# Editing a minibinder against superoxide reductase

A phenylalanine sits on a loop of bacterial superoxide reductase, beside a stretch of β-sheet rich in aromatic side chains. Together they form the site addressed here by a 90-residue minibinder.

Target sequence: MGDWKNEKHVPGIHVERKDGELVIKTIIGEEIEHPNTLEHHIAWIKVFFQPEGFKFPIEVGSFEFNAHGEEEVFTKPEVVATVKTDKKGTVYAMSYCNIHGLWENSEEV

Starting binder: RRVTFMIHISPMPGYPDKYVAVVFFEDGSRALFIFSREDNSITEYKYVGPDGDSDEEPSDALIDVVLEHFLAAADGDEDRLVVIVEIEED

Structure prediction before any mutation:
Amino acid sequence: MGDWKNEKHVPGIHVERKDGELVIKTIIGEEIEHPNTLEHHIAWIKVFFQPEGFKFPIEVGSFEFNAHGEEEVFTKPEVVATVKTDKKGTVYAMSYCNIHGLWENSEEV
Amino acid sequence: RRVTFMIHISPMPGYPDKYVAVVFFEDGSRALFIFSREDNSITEYKYVGPDGDSDEEPSDALIDVVLEHFLAAADGDEDRLVVIVEIEED
Repeated sequence: MGDWKNEKHVPGIHVERKDGELVIKTIIGEEIEHPNTLEHHIAWIKVFFQPEGFKFPIEVGSFEFNAHGEEEVFTKPEVVATVKTDKKGTVYAMSYCNIHGLWENSEEV
Repeated sequence: RRVTFMIHISPMPGYPDKYVAVVFFEDGSRALFIFSREDNSITEYKYVGPDGDSDEEPSDALIDVVLEHFLAAADGDEDRLVVIVEIEED
């Protein structure tokens, strides 16, 4: 019962490699759906890729999730960033809930 | 002791008076910060340990350095947006 907030907020990271591309899908609330109202929503996500051997992560995507119910229009808190690279490394995803603050996840790829 | 880290500062998406810093440490830990120009201060933070789970908090020394870089970035100093920084921590 203790960690359902993590399941709603920690960004899910799903990565596929194809023909020199790293396809990074991030989604918040994959297993337990997060509220999506003006008063309570996931506002944005930032995605970084740190190539193996470098100290600097590189921001590869930043996305605002801006529709939260006006006229029953909702932006789902998910995004796909496609990165042209053959390098191994680490993907970081950072997201913001306007009620519960900052959340983060990472995955080696 | 001396701690080296990389600060990445960018405008907070959808919040024109706010900035986000992501700080990356050599051991794989990271710290996230939100700065508000309206409050002229850091209003939120999160620390993530090298293994992901942590109830550690950012040190005062780290907070001070990150705030200095937030203030410079808010004044338009683009040289402070992505930097390597070294500080003394006790």

All structures and outcomes here are computed rather than measured, and real binding may differ.

In the starting model, binder Met6 and Ile84 meet that phenylalanine, target Phe56. Binder Val22, Phe24, Leu32 and Ile34 cover a hydrophobic patch formed by target Phe48, Pro57, Tyr92, Met94, Tyr96 and Leu102, while a binder loop lies over target Trp44. Binder Glu26 and Arg30 form salt bridges with target Lys55 and Glu104, respectively.

Every edit is made in the binder. Each mutant is built from and compared with the running best, initially the starting design.

## I34L

Is the I34L mutant predicted to bind less or more avidly than the running best?

Result: About equally avidly. On the binder's third strand, leucine lies against target Tyr96 and Leu102 just as isoleucine does, and binder Glu44 gains a hydrogen bond to the Leu102 backbone. The two side chains match in size and hydrophobicity, which probably makes them interchangeable here. Ile34 stays.

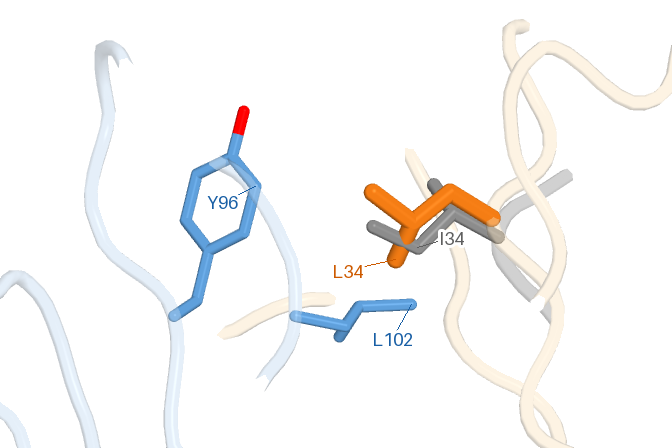
I34L beside target Tyr96 and Leu102, with the old side chain in gray, the new one in orange and target residues in blue. Only one of the repeated predictions is pictured each time, with dashes for its possible hydrogen bonds; a bond that most other predictions lack is treated as absent in the text.

## F24V and I34R

Categorise the predicted effect of F24V with I34R: affinity-enhancing, affinity-reducing or affinity-neutral.

Result: Strongly affinity-reducing. The mutant cannot be placed reliably on the target, so its contacts are unknown. In the running best, binder Phe24 on the second strand spans target Phe48, Pro57, Tyr92 and Met94. Valine would probably leave a gap there, while Arg34 would bring a charge against target Tyr96 and Leu102. Either or both could be responsible, and neither is kept.

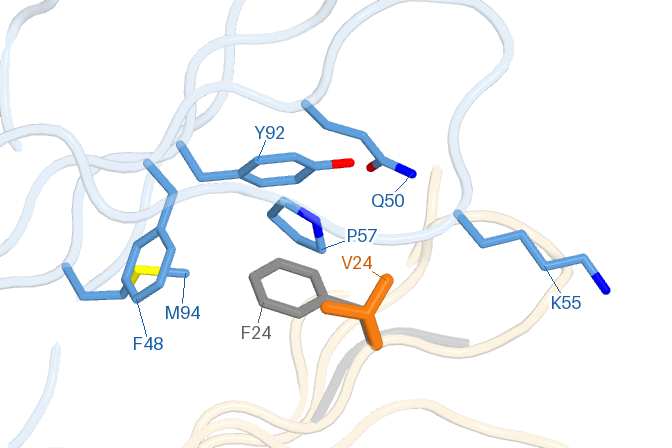
F24V, laid onto the earlier design's pose, among target Phe48, Pro57, Tyr92 and Met94.

## E26Q and R30Y

Where is the E26Q/R30Y mutant predicted to land relative to the running best?

Result: On par. Gln26, in a binder loop, loses the salt bridge to target Lys55 and rests against target Phe56. On the third strand, Tyr30 gives up arginine's bridge to target Glu104 and hydrogen bond to Ser106, but keeps Tyr92, reaches Met94 and hydrogen-bonds to Glu104. Binder Lys46 also pairs with target Glu104, so the gains may offset the losses. The running best is unchanged.

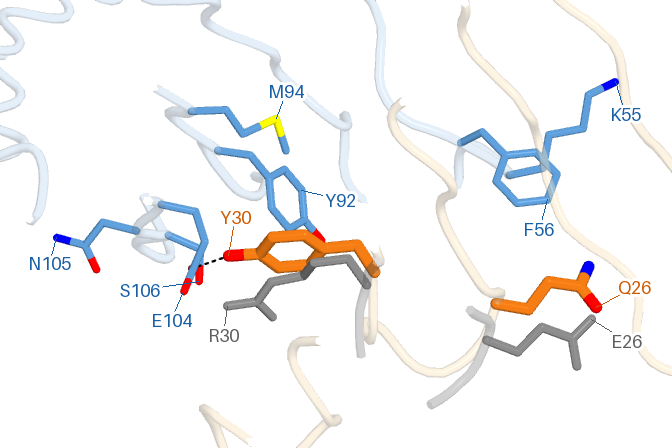
E26Q and R30Y near target Lys55, Phe56, Tyr92, Met94 and Glu104.

## Y15L

How should the Y15L mutant rank against the running best in predicted binding?

Result: Level with it. Binder Tyr15, in a loop, touches target Ala43, Trp44 and Tyr96, whereas the smaller leucine reaches only Tyr96. Binder Glu44 again hydrogen-bonds to the backbone of target Leu102. The ring's extra reach appears dispensable, though Tyr15 remains.

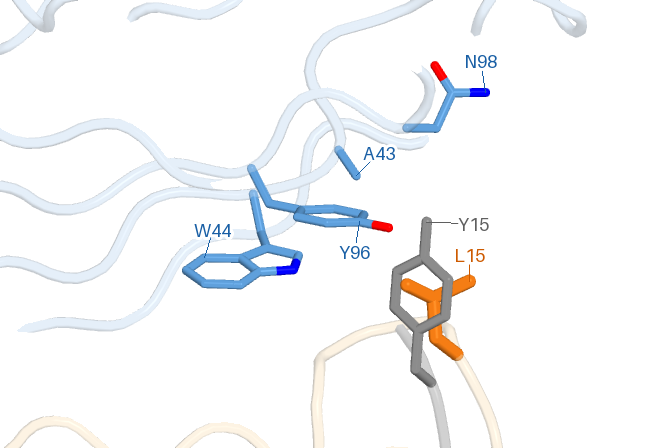
Y15L beside target Ala43, Trp44 and Tyr96.

## I84M

What is I84M expected to do to the binder's recognition of the target?

Result: Recognition looks essentially the same. Methionine on the binder's fifth strand preserves isoleucine's contact with target Phe56, suggesting that either hydrophobic shape suits the ring. The salt bridge from binder Glu26 to target Lys55 disappears without evident cost. The edit is dropped.

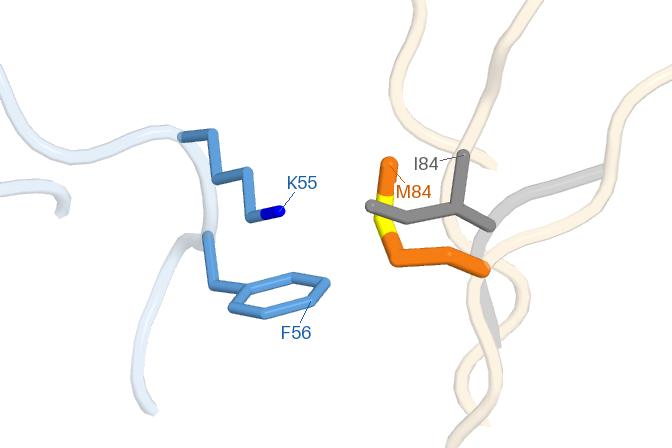
I84M near target Lys55 and Phe56.

## F33V

Assess whether the F33V mutant is predicted to gain or lose affinity.

Result: Likely neither. Binder Phe33 has no consistent target contact, and valine only grazes target Leu102, which binder Glu44 also contacts in this mutant. Neighbouring side chains on a strand point in opposite directions, so with 32 and 34 facing the target, 33 probably faces away. Phe33 stays.

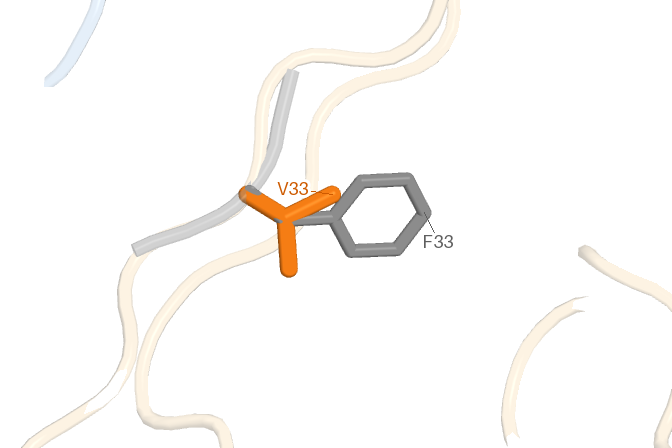
F33V, with no target residue close enough to be drawn.

## V22L and I34V

Does the model have the V22L/I34V mutant binding less or more avidly than the running best?

Result: About equally avidly. On the binder's second strand, Leu22 keeps target Phe48 but loses Met94. The shorter Val34 keeps target Leu102 but loses Tyr96, which binder Glu44 now touches. The patch seems to tolerate modest size changes among hydrophobic side chains. Neither edit is adopted.

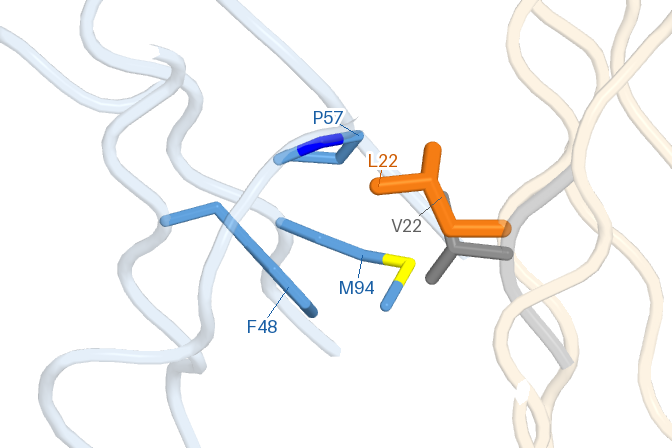
V22L beside target Phe48, Pro57 and Met94.

## V22L and R30I

Is V22L with R30I predicted to be affinity-enhancing, affinity-reducing or affinity-neutral?

Result: Affinity-neutral. This time binder Leu22 reaches both target Phe48 and Met94, as valine does. Ile30 retains contact with target Tyr92 but cannot reproduce arginine's polar links to Glu104 and Ser106. Arginine, tyrosine and isoleucine all meet Tyr92, so that contact may matter more than the charge. Both edits are set aside.

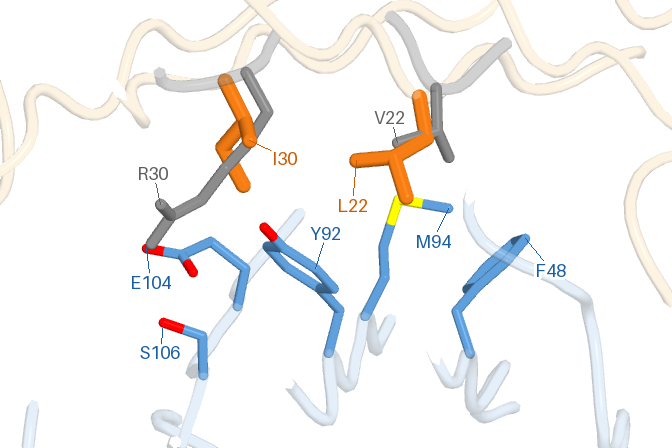
V22L and R30I with target Phe48, Tyr92, Met94, Glu104 and Ser106.

## H8L

Relative to the running best, where does the prediction put the H8L mutant?

Result: Above it. On the binder's first strand, His8 lies against target Phe48 and Glu59, while leucine only brushes Phe48. Contacts alone do not explain the gain. Leucine may be cheaper to shield from water than a polar histidine, or may suit the strand better. This mutant becomes the running best.

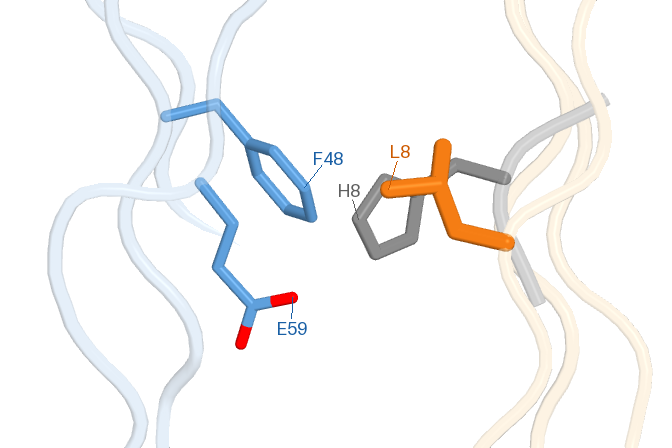
H8L beside target Phe48 and Glu59.

## D64S

How does the D64S mutant rank against the running best in modelled binding?

Result: Level with it. Position 64 is in the binder's first helix, where neither aspartate nor serine engages the target consistently. Binder Glu26 settles against target Lys55, but removing the charge at 64 makes no evident difference. Asp64 is retained.

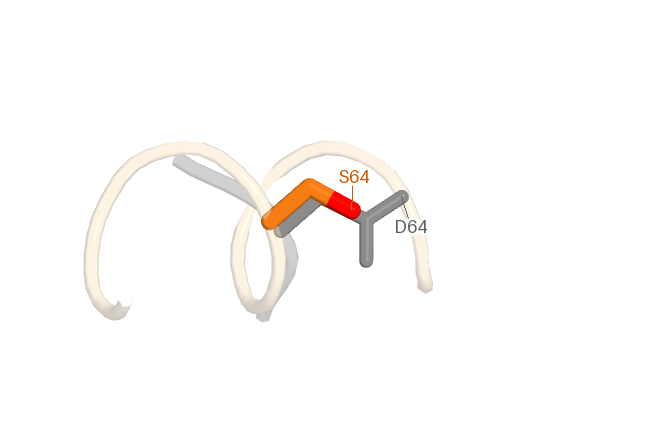
D64S, with no target residue near enough to be shown.

## K46L and R80K

How are K46L and R80K together predicted to affect recognition of the target?

Result: Recognition improves. On the binder's fourth strand, Leu46 lies against target Leu102 and Trp103, as lysine does, and binder Glu26 gains contact with target Lys55. Loop position 80 makes no lasting target contact with either side chain. Leucine plausibly suits its hydrophobic neighbours better than a charged lysine, but the paired edits prevent assigning credit. Both enter the running best.

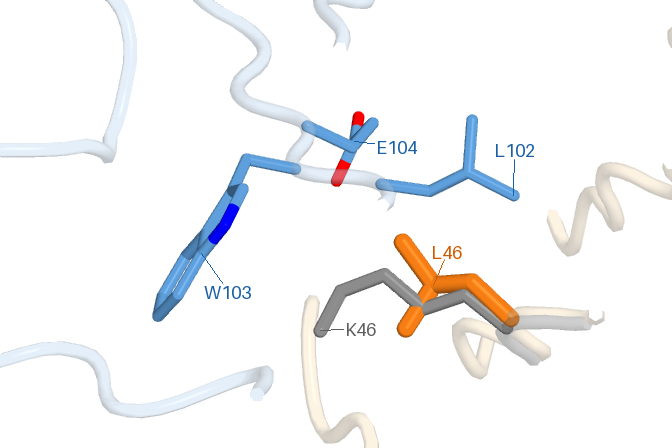
K46L beside target Leu102, Trp103 and Glu104.

## V48T

Assess whether the V48T mutant is expected to gain or lose affinity.

Result: Predicted affinity holds. Threonine has nearly valine's shape and, from the binder's fourth strand, keeps the contact with target Glu104 while adding a hydrogen bond. That bond may simply replace one that each partner would make with water. Val48 stays.

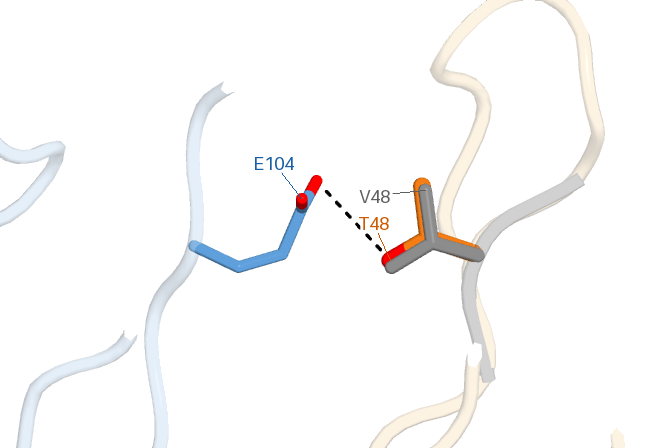
V48T next to target Glu104.

## M6Q

Should we expect the M6Q mutant to bind less or more avidly than the running best?

Result: About equally avidly. Glutamine on the binder's first strand lies against target Phe56 as methionine does, perhaps because similar length matters more here than polarity. Binder Arg30 loses its hydrogen bond to target Ser106 with no apparent penalty. The edit is not carried forward.

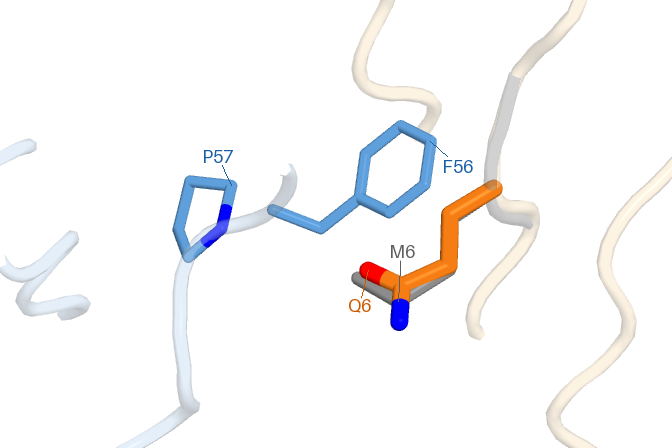
M6Q beside target Phe56 and Pro57.

## E26R and R30Y

Categorise E26R with R30Y by its predicted effect on affinity.

Result: Strongly affinity-reducing. Binder Arg26 still touches target Phe56, but replaces the salt bridge to target Lys55 with a close approach of two positive charges. Tyr30 makes the same contacts as before, with target Tyr92, Met94 and Glu104. Binder Glu44 loses a hydrogen bond to target Tyr96, and binder Ile84 leaves Phe56.

Because Tyr30 is tolerated alongside neutral Gln26, repulsion at 26 is the likelier cause, although that comparison involves an earlier running best. Both edits are discarded.

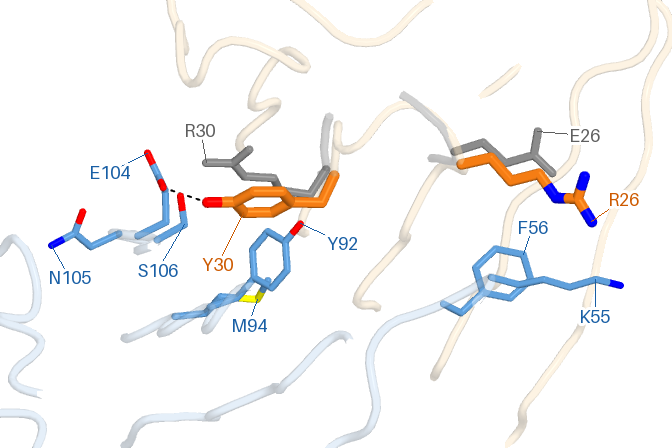
E26R and R30Y near target Lys55, Phe56, Tyr92, Met94 and Glu104.

## S54G

Where is the S54G mutant expected to land relative to the running best?

Result: On par. Neither serine nor glycine in this binder loop keeps a steady contact with the target, and any added flexibility appears to matter little. Ser54 remains.

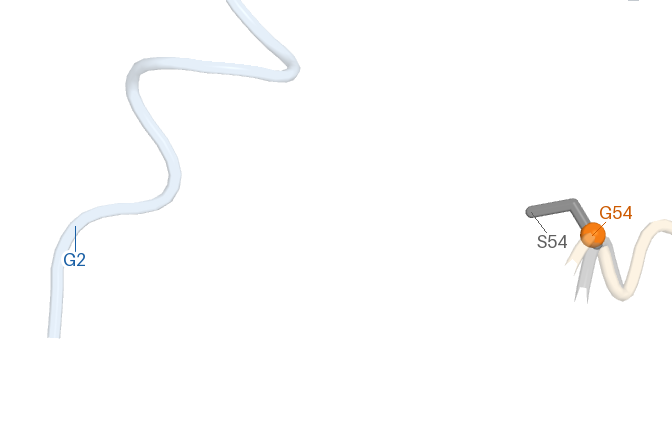
S54G with target Gly2.

## R1G and F25A

How should the R1G/F25A mutant be ranked against the running best in predicted binding?

Result: Above it. Binder position 1, at the start of the first strand, has no regular target contact before or after. Position 25, on the second strand, only skims target Phe56 as either phenylalanine or alanine. Elsewhere, binder Thr4 gains contact with Phe56 and binder Ile84 loses it.

Removing bulk may let the binder settle differently around that ring, but the contacts offer no clear explanation and neither edit is isolated. Both join the running best.

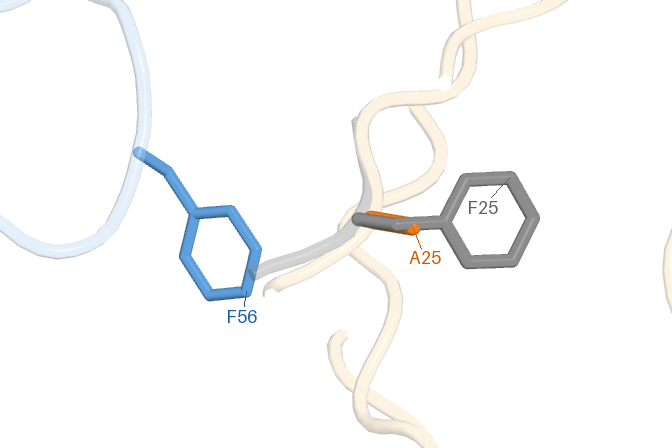
F25A near target Phe56.

## F5I and S10E

What effect are F5I and S10E predicted to have on recognition of the target?

Result: Recognition looks essentially the same. Both sit on the binder's first strand. Ile5, like phenylalanine, only grazes target Phe56, with which binder Ile84 regains contact. Glu10 turns serine's faint contact with target Lys46 into a salt bridge, but also approaches the negative target Glu59. Attraction and repulsion may cancel. Neither edit is kept.

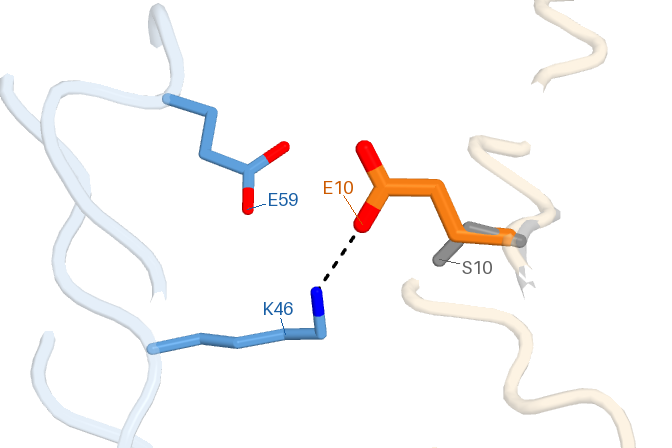
S10E with target Lys46 and Glu59.

## The final design

The best design carries R1G, H8L, F25A, K46L and R80K. Its predicted binding is far better than that of the starting design, and its interface is modelled with confidence.

Final binder: GRVTFMILISPMPGYPDKYVAVVFAEDGSRALFIFSREDNSITEYLYVGPDGDSDEEPSDALIDVVLEHFLAAADGDEDKLVVIVEIEED

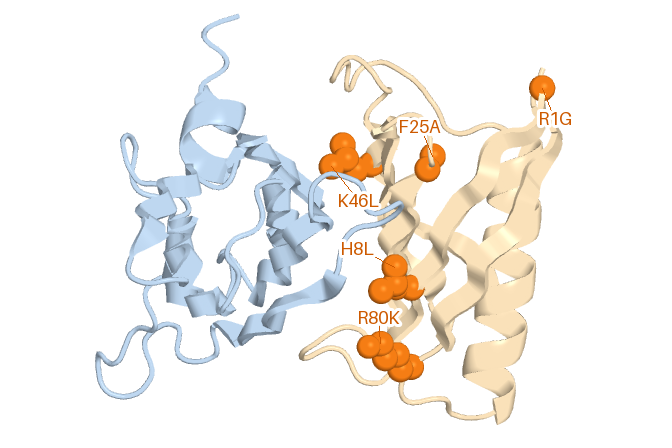
The final complex, with the target in pale blue, the binder in pale orange and the side chains that differ from the start as orange spheres.

## What this target wants from a binder

The predictions favor hydrophobic coverage of the target's sheet. Binder Phe24 and Val22 cover the area around target Phe48 and Met94, while Leu32, Ile34 and Leu46 gather around target Leu102. Positions 22 and 34 accept modest changes in aliphatic size. Binder Met12, Pro13 and Val20 cover target Trp44, though none is tested by an edit, and Thr4 and Met6 meet target Phe56.

The favored design also has leucine rather than histidine at binder position 8, the only gain traced to a single edit. Leu46 and the small residues at 1 and 25 come from paired edits, so their individual value is less certain.

Polar contacts appear more negotiable. Binder position 30 accepts arginine, tyrosine or isoleucine against target Tyr92, and new polar bonds from 10 or 48 bring no predicted gain. Position 26 is best kept acidic or neutral beside target Lys55. The predictions argue against a positive charge there, and against shrinking Phe24 while placing a charge at 34 in the hydrophobic patch.